Designing a minibinder against ribonuclease P protein

The target is the ribonuclease P protein component from Trichlorobacter.

Target sequence: HTAVLSARAPYPKKNRLLRRSDYLRLSSAPAPFFRGRTFVLLVMENGLAVPRIGITVSRKVGNAVVRNRIKRLVRELFRHACASLPACDLHLIARRAAADDAGAALLRHELTTALQKIGSR

Starting binder sequence: QYDFSEEEIKIIISKLLELMEELADEFDEDDKPAQRFKEVAEEVLEDPGDKEAFEEVVEVLEEIFDFD

Predicted complex (target, then binder):
Amino acid sequence: HTAVLSARAPYPKKNRLLRRSDYLRLSSAPAPFFRGRTFVLLVMENGLAVPRIGITVSRKVGNAVVRNRIKRLVRELFRHACASLPACDLHLIARRAAADDAGAALLRHELTTALQKIGSR
Amino acid sequence: QYDFSEEEIKIIISKLLELMEELADEFDEDDKPAQRFKEVAEEVLEDPGDKEAFEEVVEVLEEIFDFD
């Protein structure tokens, strides 16, 4: 159905870190914006018109199914916050503890809070 | 083929080493890719102009992490 496809607009490339160099450049941030049990988040101003996010998952988290579930969760949370975020690059590094239901719930809660703090700056 | 200055490379590698130490609980004691990361990253700190070593750091990181 055309309406359904339109309502599921994809996670556009303009909001993604596409190059490895973009991910590596964020490593030079003075300190992580957030570090916790289920993820580390790096943030830097980007000089563009929109926020962008890069998602990295430790291979120790699990198989591809588990890792992709975490990526989808993070993308969802980013999309909800996107209009409120400044033009910054974000790099989320998901940790092993994010793999189970309790870890995913903690990641959802803490990332939502972190994105709200970035948006209020 | 990265367009970073040697100064930028030193900062990037130093921060990656700090990050990997923070994530040390993610890896078993004998995790070979994590051990190799530390070895090659330290080589880059000693010679930031060694582009081959820097590329190897990136390759090892891709072995450790799934970049979206």

All structures and binding outcomes here are computed predictions, not measurements.

1. Problem: The binder takes glutamate in place of Lys32, which has no lasting target contact, and tyrosine in place of Phe67, which lies against target Arg20, Tyr23 and Thr56. Is predicted binding stronger or weaker? Solution: Stronger, and this variant becomes the parent sequence for further swaps. Tyr67 keeps the same partners, Glu32 finds none, and binder Asp66 gains contact with target Arg59. Added negative charge may suit this basic target, but neither swap is isolated.

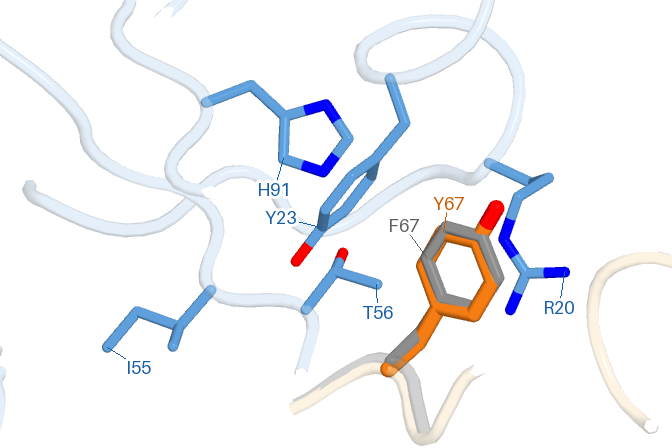
Tyrosine in place of Phe67 near target Arg20, Tyr23 and Thr56, with the old side chain gray, the new orange and target residues blue. Each close-up shows one of several predicted models, with close polar atoms joined by dashes; a bond that most other predictions lack is treated as absent in the text.

2. Problem: Binder Glu62 forms a salt bridge with target Arg20, while Asp68 bridges to target Arg75 and pairs backbones with Ile55. Do asparagine in place of Glu62 and tyrosine in place of Asp68 leave binding intact? Solution: No, predicted binding suffers badly. The binder docks differently, with Asn62 disengaged and Tyr68 against target Ile53, Arg75 and Phe78. Losing both charges probably unmoors this end.

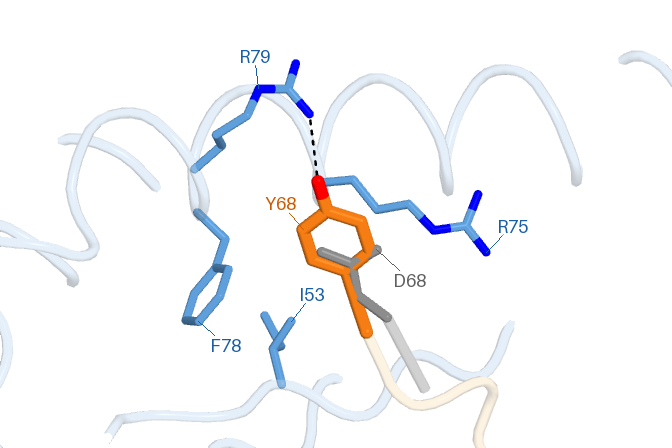
Tyrosine in place of Asp68, with target Ile53, Arg75, Phe78 and Arg79.

3. Problem: Binder Asp66 bridges to target Arg67 and Lys71, and Tyr67 touches target Arg20, Tyr23 and Thr56. With glutamine in place of Asp66 and phenylalanine in place of Tyr67, would the binder hold more firmly? Solution: No, far less firmly in the prediction, which finds no reliable placement. The starting binder accommodates Phe67, so the lost charge is the likelier cause.

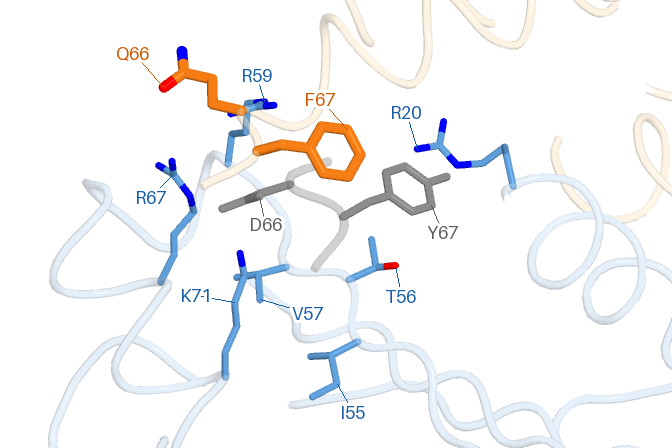
Glutamine in place of Asp66 and phenylalanine in place of Tyr67, with target Arg20, Arg67 and Lys71.

4. Problem: Binder Leu16 touches target Ser27, Leu19 touches target Val40 and Ile93, and Leu23 touches target Arg95. Is a variant with arginine, glutamine and isoleucine in their respective places stronger or weaker? Solution: Much weaker, as modelled. The binder shifts: Arg16 only grazes target Ser27, Gln19 brushes target Leu42, and Ile23 disengages. Polar side chains probably disrupt this hydrophobic helix face.

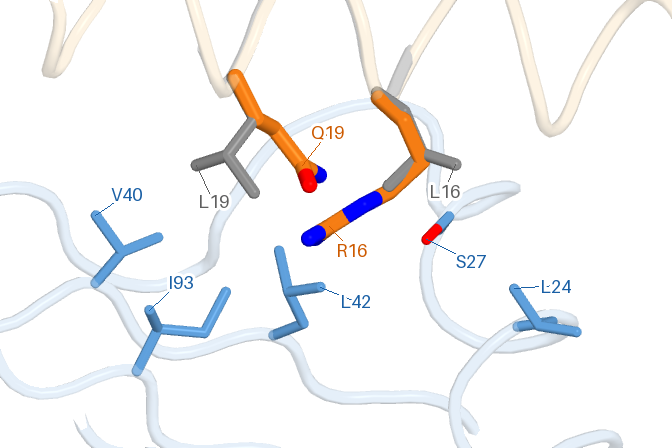
Arginine in place of Leu16 and glutamine in place of Leu19, with target Ser27, Val40 and Ile93.

5. Problem: Asp31, in a binder loop, forms a salt bridge with target Lys60. Does asparagine in place of Asp31 leave binding intact? Solution: No, it severely impairs predicted binding. Asn31 has no steady partner, and the binder sits differently. Since the two side chains are similar in size, charge seems to be what matters.

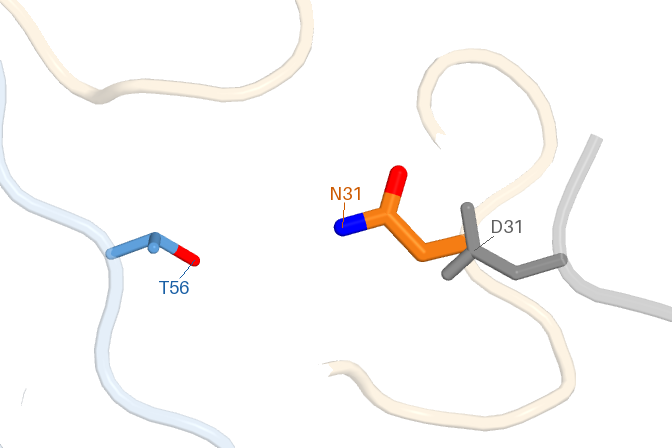
Asparagine in place of Asp31, with target Thr56.

6. Problem: Binder Ile12 rests on target Leu24, and Glu62 bonds to target Arg20 and Arg59. Would threonine in place of Ile12 and proline in place of Glu62 give a firmer hold? Solution: No, a far looser one is predicted. Thr12 still meets Leu24 and Pro62 touches Arg20, but the salt bridge goes, as do backbone hydrogen bonds from binder positions 62 and 63 to Arg59. Proline may distort the third helix.

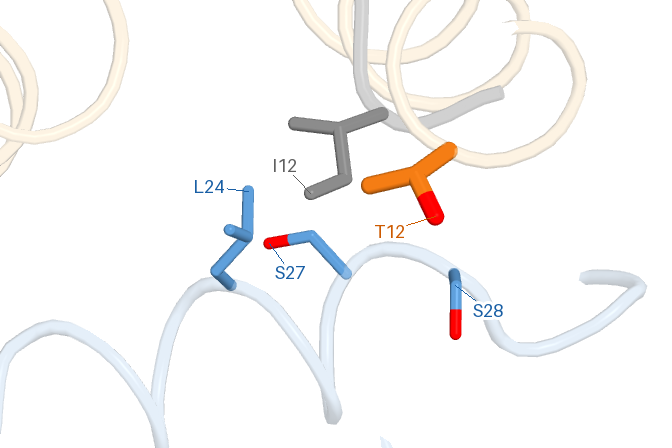
Threonine in place of Ile12, with target Leu24, Ser27 and Ser28.

7. Problem: This variant has tyrosine in place of Ile12, glutamate in place of Ile64 and leucine in place of Asp68. The old residues respectively touch target Leu24, bond to Arg59's backbone, and engage Ile55, Lys71 and Arg75. Is it stronger or weaker? Solution: Far weaker by prediction, with no trustworthy docking. Crowding at position 12 or the lost terminal salt bridge could contribute.

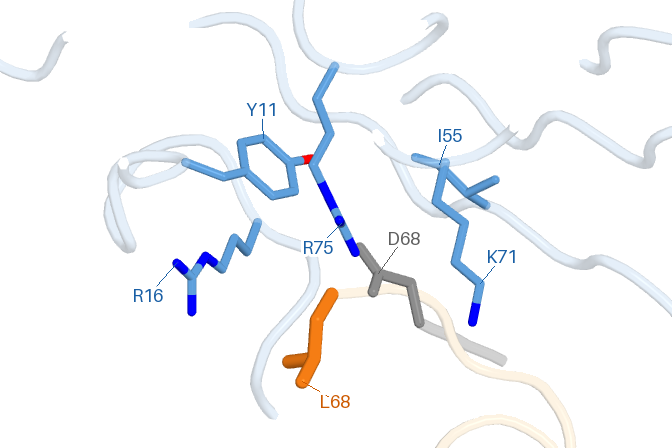
Leucine in place of Asp68, with target Ile55, Lys71 and Arg75.

8. Problem: Glu22, on the binder's first helix, forms a salt bridge with target Arg35. Does phenylalanine in place of Glu22 preserve binding? Solution: No, computed binding falls sharply. Losing the bridge may matter in this parent sequence, but the binder's position is too uncertain for contacts to explain the result.

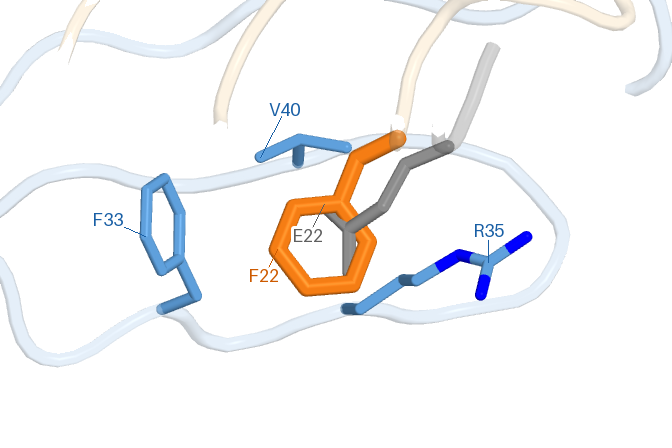
Phenylalanine in place of Glu22, with target Phe33, Arg35 and Val40.

9. Problem: Binder Lys15 lies against target Ser27 and Pro30, hydrogen bonding to the latter's backbone. With arginine in place of Lys15, would the binder hold more firmly? Solution: No, about as firmly in the prediction, so the parent sequence stays. Arg15 meets target Ser27 and Ser28 and bonds to Ala29's backbone, apparently an even trade.

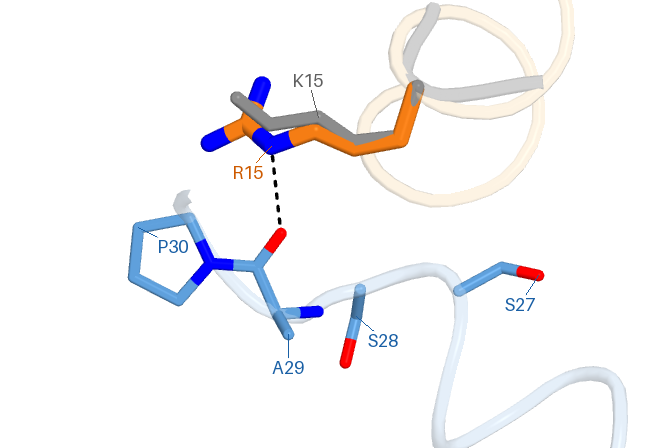
Arginine in place of Lys15, with target Ser27, Ser28, Ala29 and Pro30.

10. Problem: Binder Glu22 bridges to target Arg35, Asp66 to target Arg67 and Lys71, and Asp68 to target Arg75. Is a variant with methionine, lysine and leucine in their respective places stronger or weaker? Solution: Much weaker, as computed, and it cannot be placed reliably. Three acids are gone, and Lys66 probably repels the basic target residues nearby.

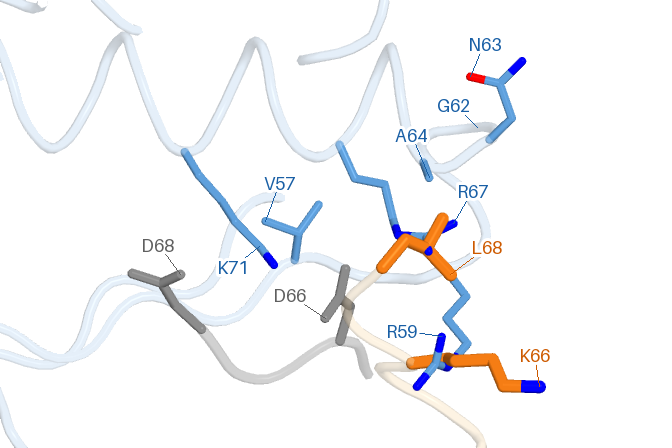
Lysine in place of Asp66 and leucine in place of Asp68, with target Val57, Arg67 and Lys71.

11. Problem: Binder Glu62 and Glu63 bond to target Arg59 through their backbones; Glu62 also bridges to target Arg20, and Asp66 to target Arg67 and Lys71. Do aspartate in place of Glu62, leucine in place of Glu63 and glutamate in place of Asp66 leave binding intact? Solution: Yes, predicted binding is essentially untouched, and the parent sequence stays. Those bonds survive, and binder Glu8 gains a bridge to target Arg25. Either acid seems to serve at positions 62 and 66.

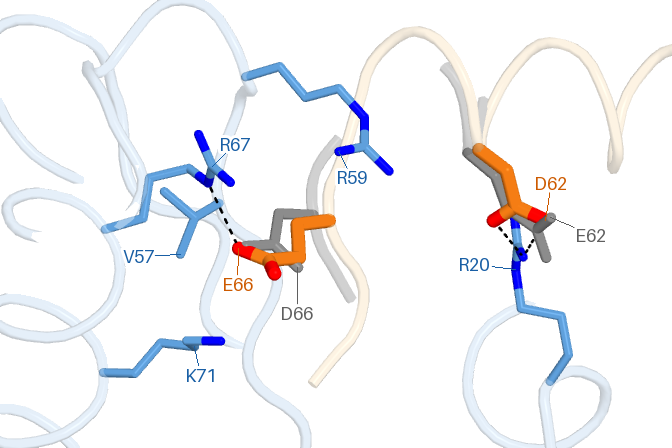
Aspartate in place of Glu62 and glutamate in place of Asp66, with target Arg20, Arg59, Arg67 and Lys71.

12. Problem: Binder Glu26 bridges to target Arg95 and hydrogen bonds with Arg96. Would aspartate in place of Glu26 give a firmer hold? Solution: Yes, a firmer hold is predicted, making this the parent sequence. Asp26 keeps those contacts, while binder Asp28 gains a bridge to Arg96 and binder Asp25 loses one to Arg95. The shorter acid may let the adjoining loop fit better.

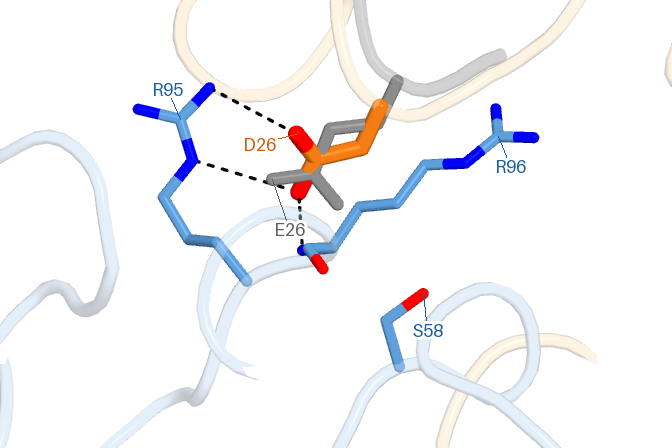
Aspartate in place of Glu26, with target Ser58, Arg95 and Arg96.

13. Problem: Binder Asp25, late in the first helix, only grazes target Arg95. Is a variant with proline in place of Asp25 stronger or weaker? Solution: Neither; it is modelled about on par with the parent sequence and is not kept. Pro25 also just brushes Arg95, suggesting this position contributes little.

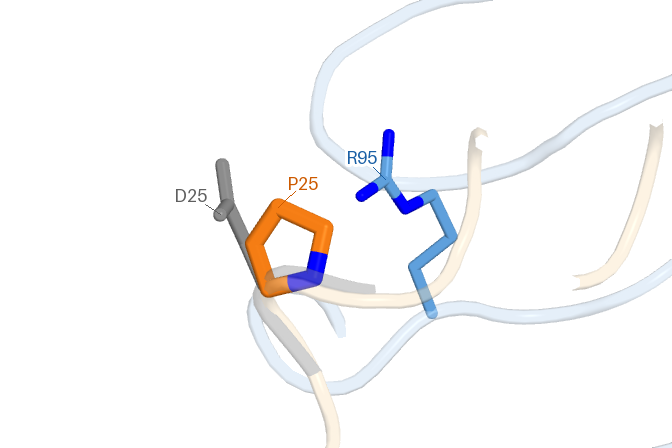
Proline in place of Asp25, with target Arg95.

14. Problem: Binder Lys15 bonds to the backbone of target Pro30, and Leu19 rests on target Val40 and Ile93. Does methionine in place of each leave binding intact? Solution: No, it impairs predicted binding. Met19 keeps its partners and adds target Leu42, while Met15 touches target Ser27 and Ser28 without a hydrogen bond. That loss may matter, as may the vanished bridge from binder Asp28 to target Arg96.

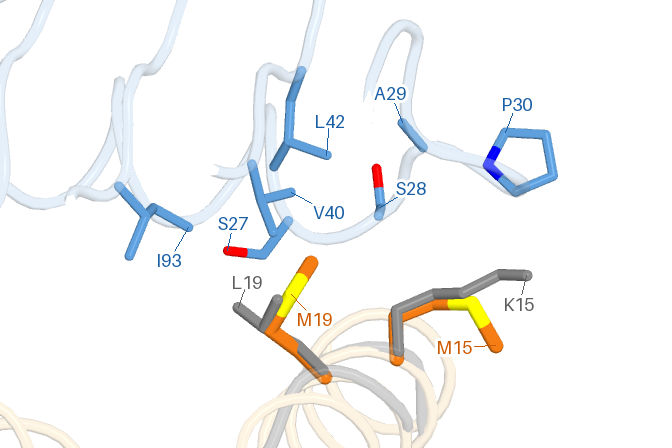
Methionine in place of Lys15 and Leu19, with target Ser27, Pro30, Val40 and Ile93.

15. Problem: Binder Asp26 engages target Arg95 and Arg96, and Phe54 covers target Leu24. With glutamine in place of Asp26 and glutamate in place of Phe54, would the binder hold more firmly? Solution: No, far less firmly by prediction, with no dependable placement. Removing a salt bridge and putting charge beside a leucine could each be costly.

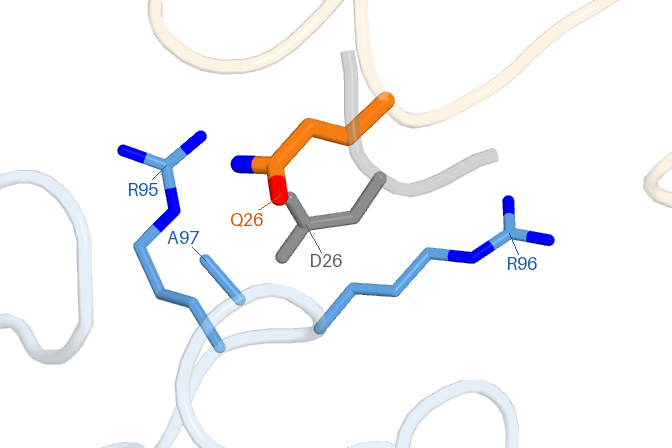
Glutamine in place of Asp26, with target Arg95, Arg96 and Ala97.

16. Problem: Three earlier swaps return together: phenylalanine in place of Glu22, proline in place of Asp25 and aspartate in place of Glu62. The old residues respectively bridge to target Arg35, graze Arg95 and bridge to Arg20. Is this variant stronger or weaker? Solution: Stronger, as predicted, and it becomes the parent sequence. Phe22 lies against target Arg35, Val40 and Arg95, Pro25 has no steady partner, and Asp62 keeps its bridge. The ring's packing may repay the lost charge, but Phe22 alone fares badly in variant 8, so any benefit seems to depend on the surrounding sequence.

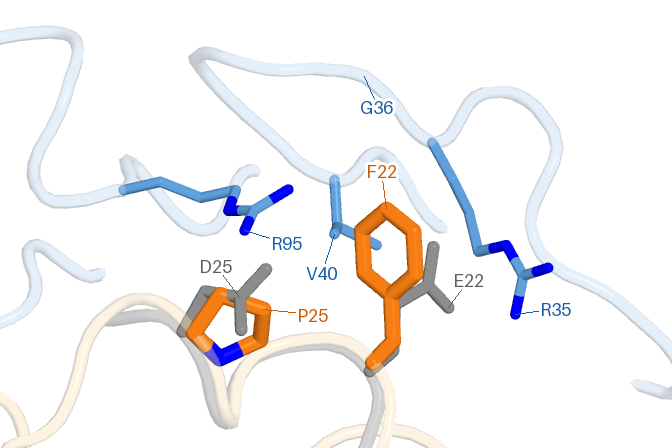
Phenylalanine in place of Glu22 and proline in place of Asp25, with target Arg35, Val40 and Arg95.

17. Problem: Binder Ile64 shares a backbone hydrogen bond with target Arg59. Does threonine in place of Ile64 preserve binding? Solution: No, modelled binding weakens. Thr64 keeps the bond, so the contacts do not explain the decline. Threonine may support the third helix less well.

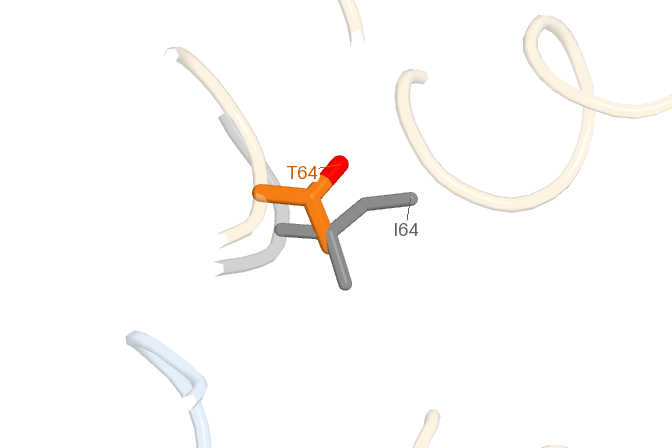
Threonine in place of Ile64, with no target residue near enough to draw.

18. Problem: Binder Tyr2 and Phe4 together cover target Arg20, Ser21, Leu24 and Arg25, while Asp26 bridges to target Arg95. Would arginine in place of Tyr2, leucine in place of Phe4 and tyrosine in place of Asp26 give a firmer hold? Solution: No, the expected hold is far weaker, and no credible docking emerges. Lost aromatic packing and a less negative binder are both plausible causes.

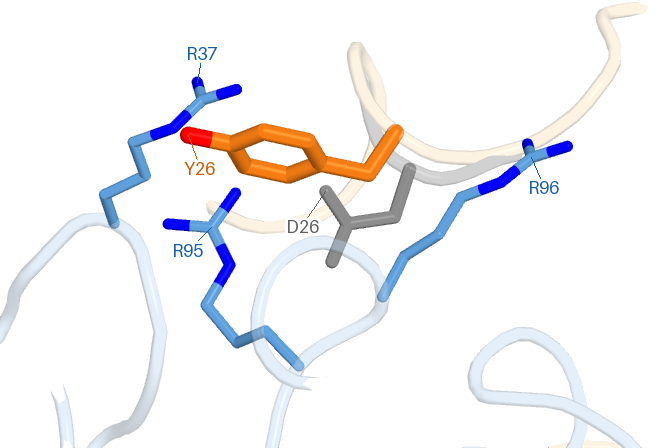
Tyrosine in place of Asp26, with target Arg37, Arg95 and Arg96.

19. Problem: Binder Ile11 touches target Ser28, and Leu61 skims target Arg20. Is a variant with valine in place of Ile11 and isoleucine in place of Leu61 stronger or weaker? Solution: Weaker, as computed. Val11 still meets Ser28, but Ile61 disengages, and binder Val58, Phe65 and Asp68 lose contacts with target Arg20, Thr56 and Tyr23 respectively. Small changes in shape may spread to neighbours.

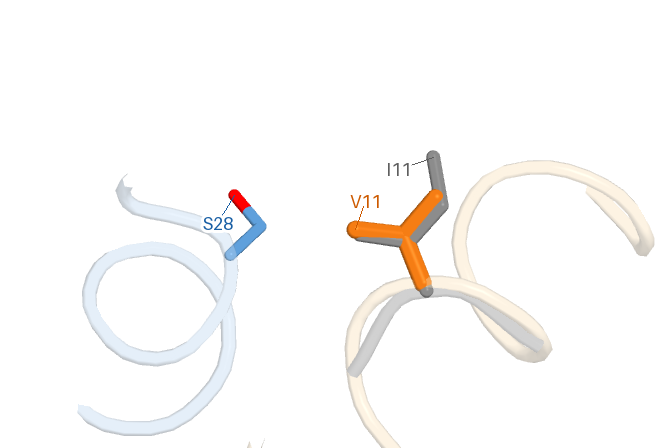
Valine in place of Ile11, with target Ser28.

The best design is variant 16, predicted to bind far better than the start, with a confidently modelled interface. It carries Phe22, Pro25, Asp26, Glu32, Asp62 and Tyr67.

Final sequence: QYDFSEEEIKIIISKLLELMEFLAPDFDEDDEPAQRFKEVAEEVLEDPGDKEAFEEVVEVLDEIFDYD

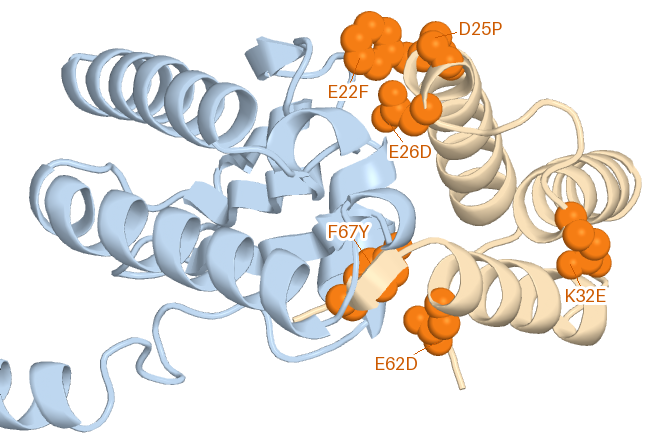
The final complex, with the target pale blue, the binder pale orange and side chains that differ from the start as orange spheres.

The predictions favor acids facing this target's basic residues: binder position 26 at Arg95, 31 at Lys60, 62 at Arg20, 66 at Arg67 and Lys71, and 68 at Lys71 and Arg75. The binder's tail also pairs backbones with the target strand at Ile55 and Val57, with aromatic rings at binder positions 65 and 67.

They also favor hydrophobic side chains at binder positions 2, 4, 12 and 54 around target Leu24, leucines at 16, 19 and 23, and a long hydrogen bond donor at 15. Phenylalanine at 22 is favored only alongside other swaps. They argue against neutralizing or reversing the key acids, making the hydrophobic face polar, and assuming that modest swaps near the end of the third helix are harmless.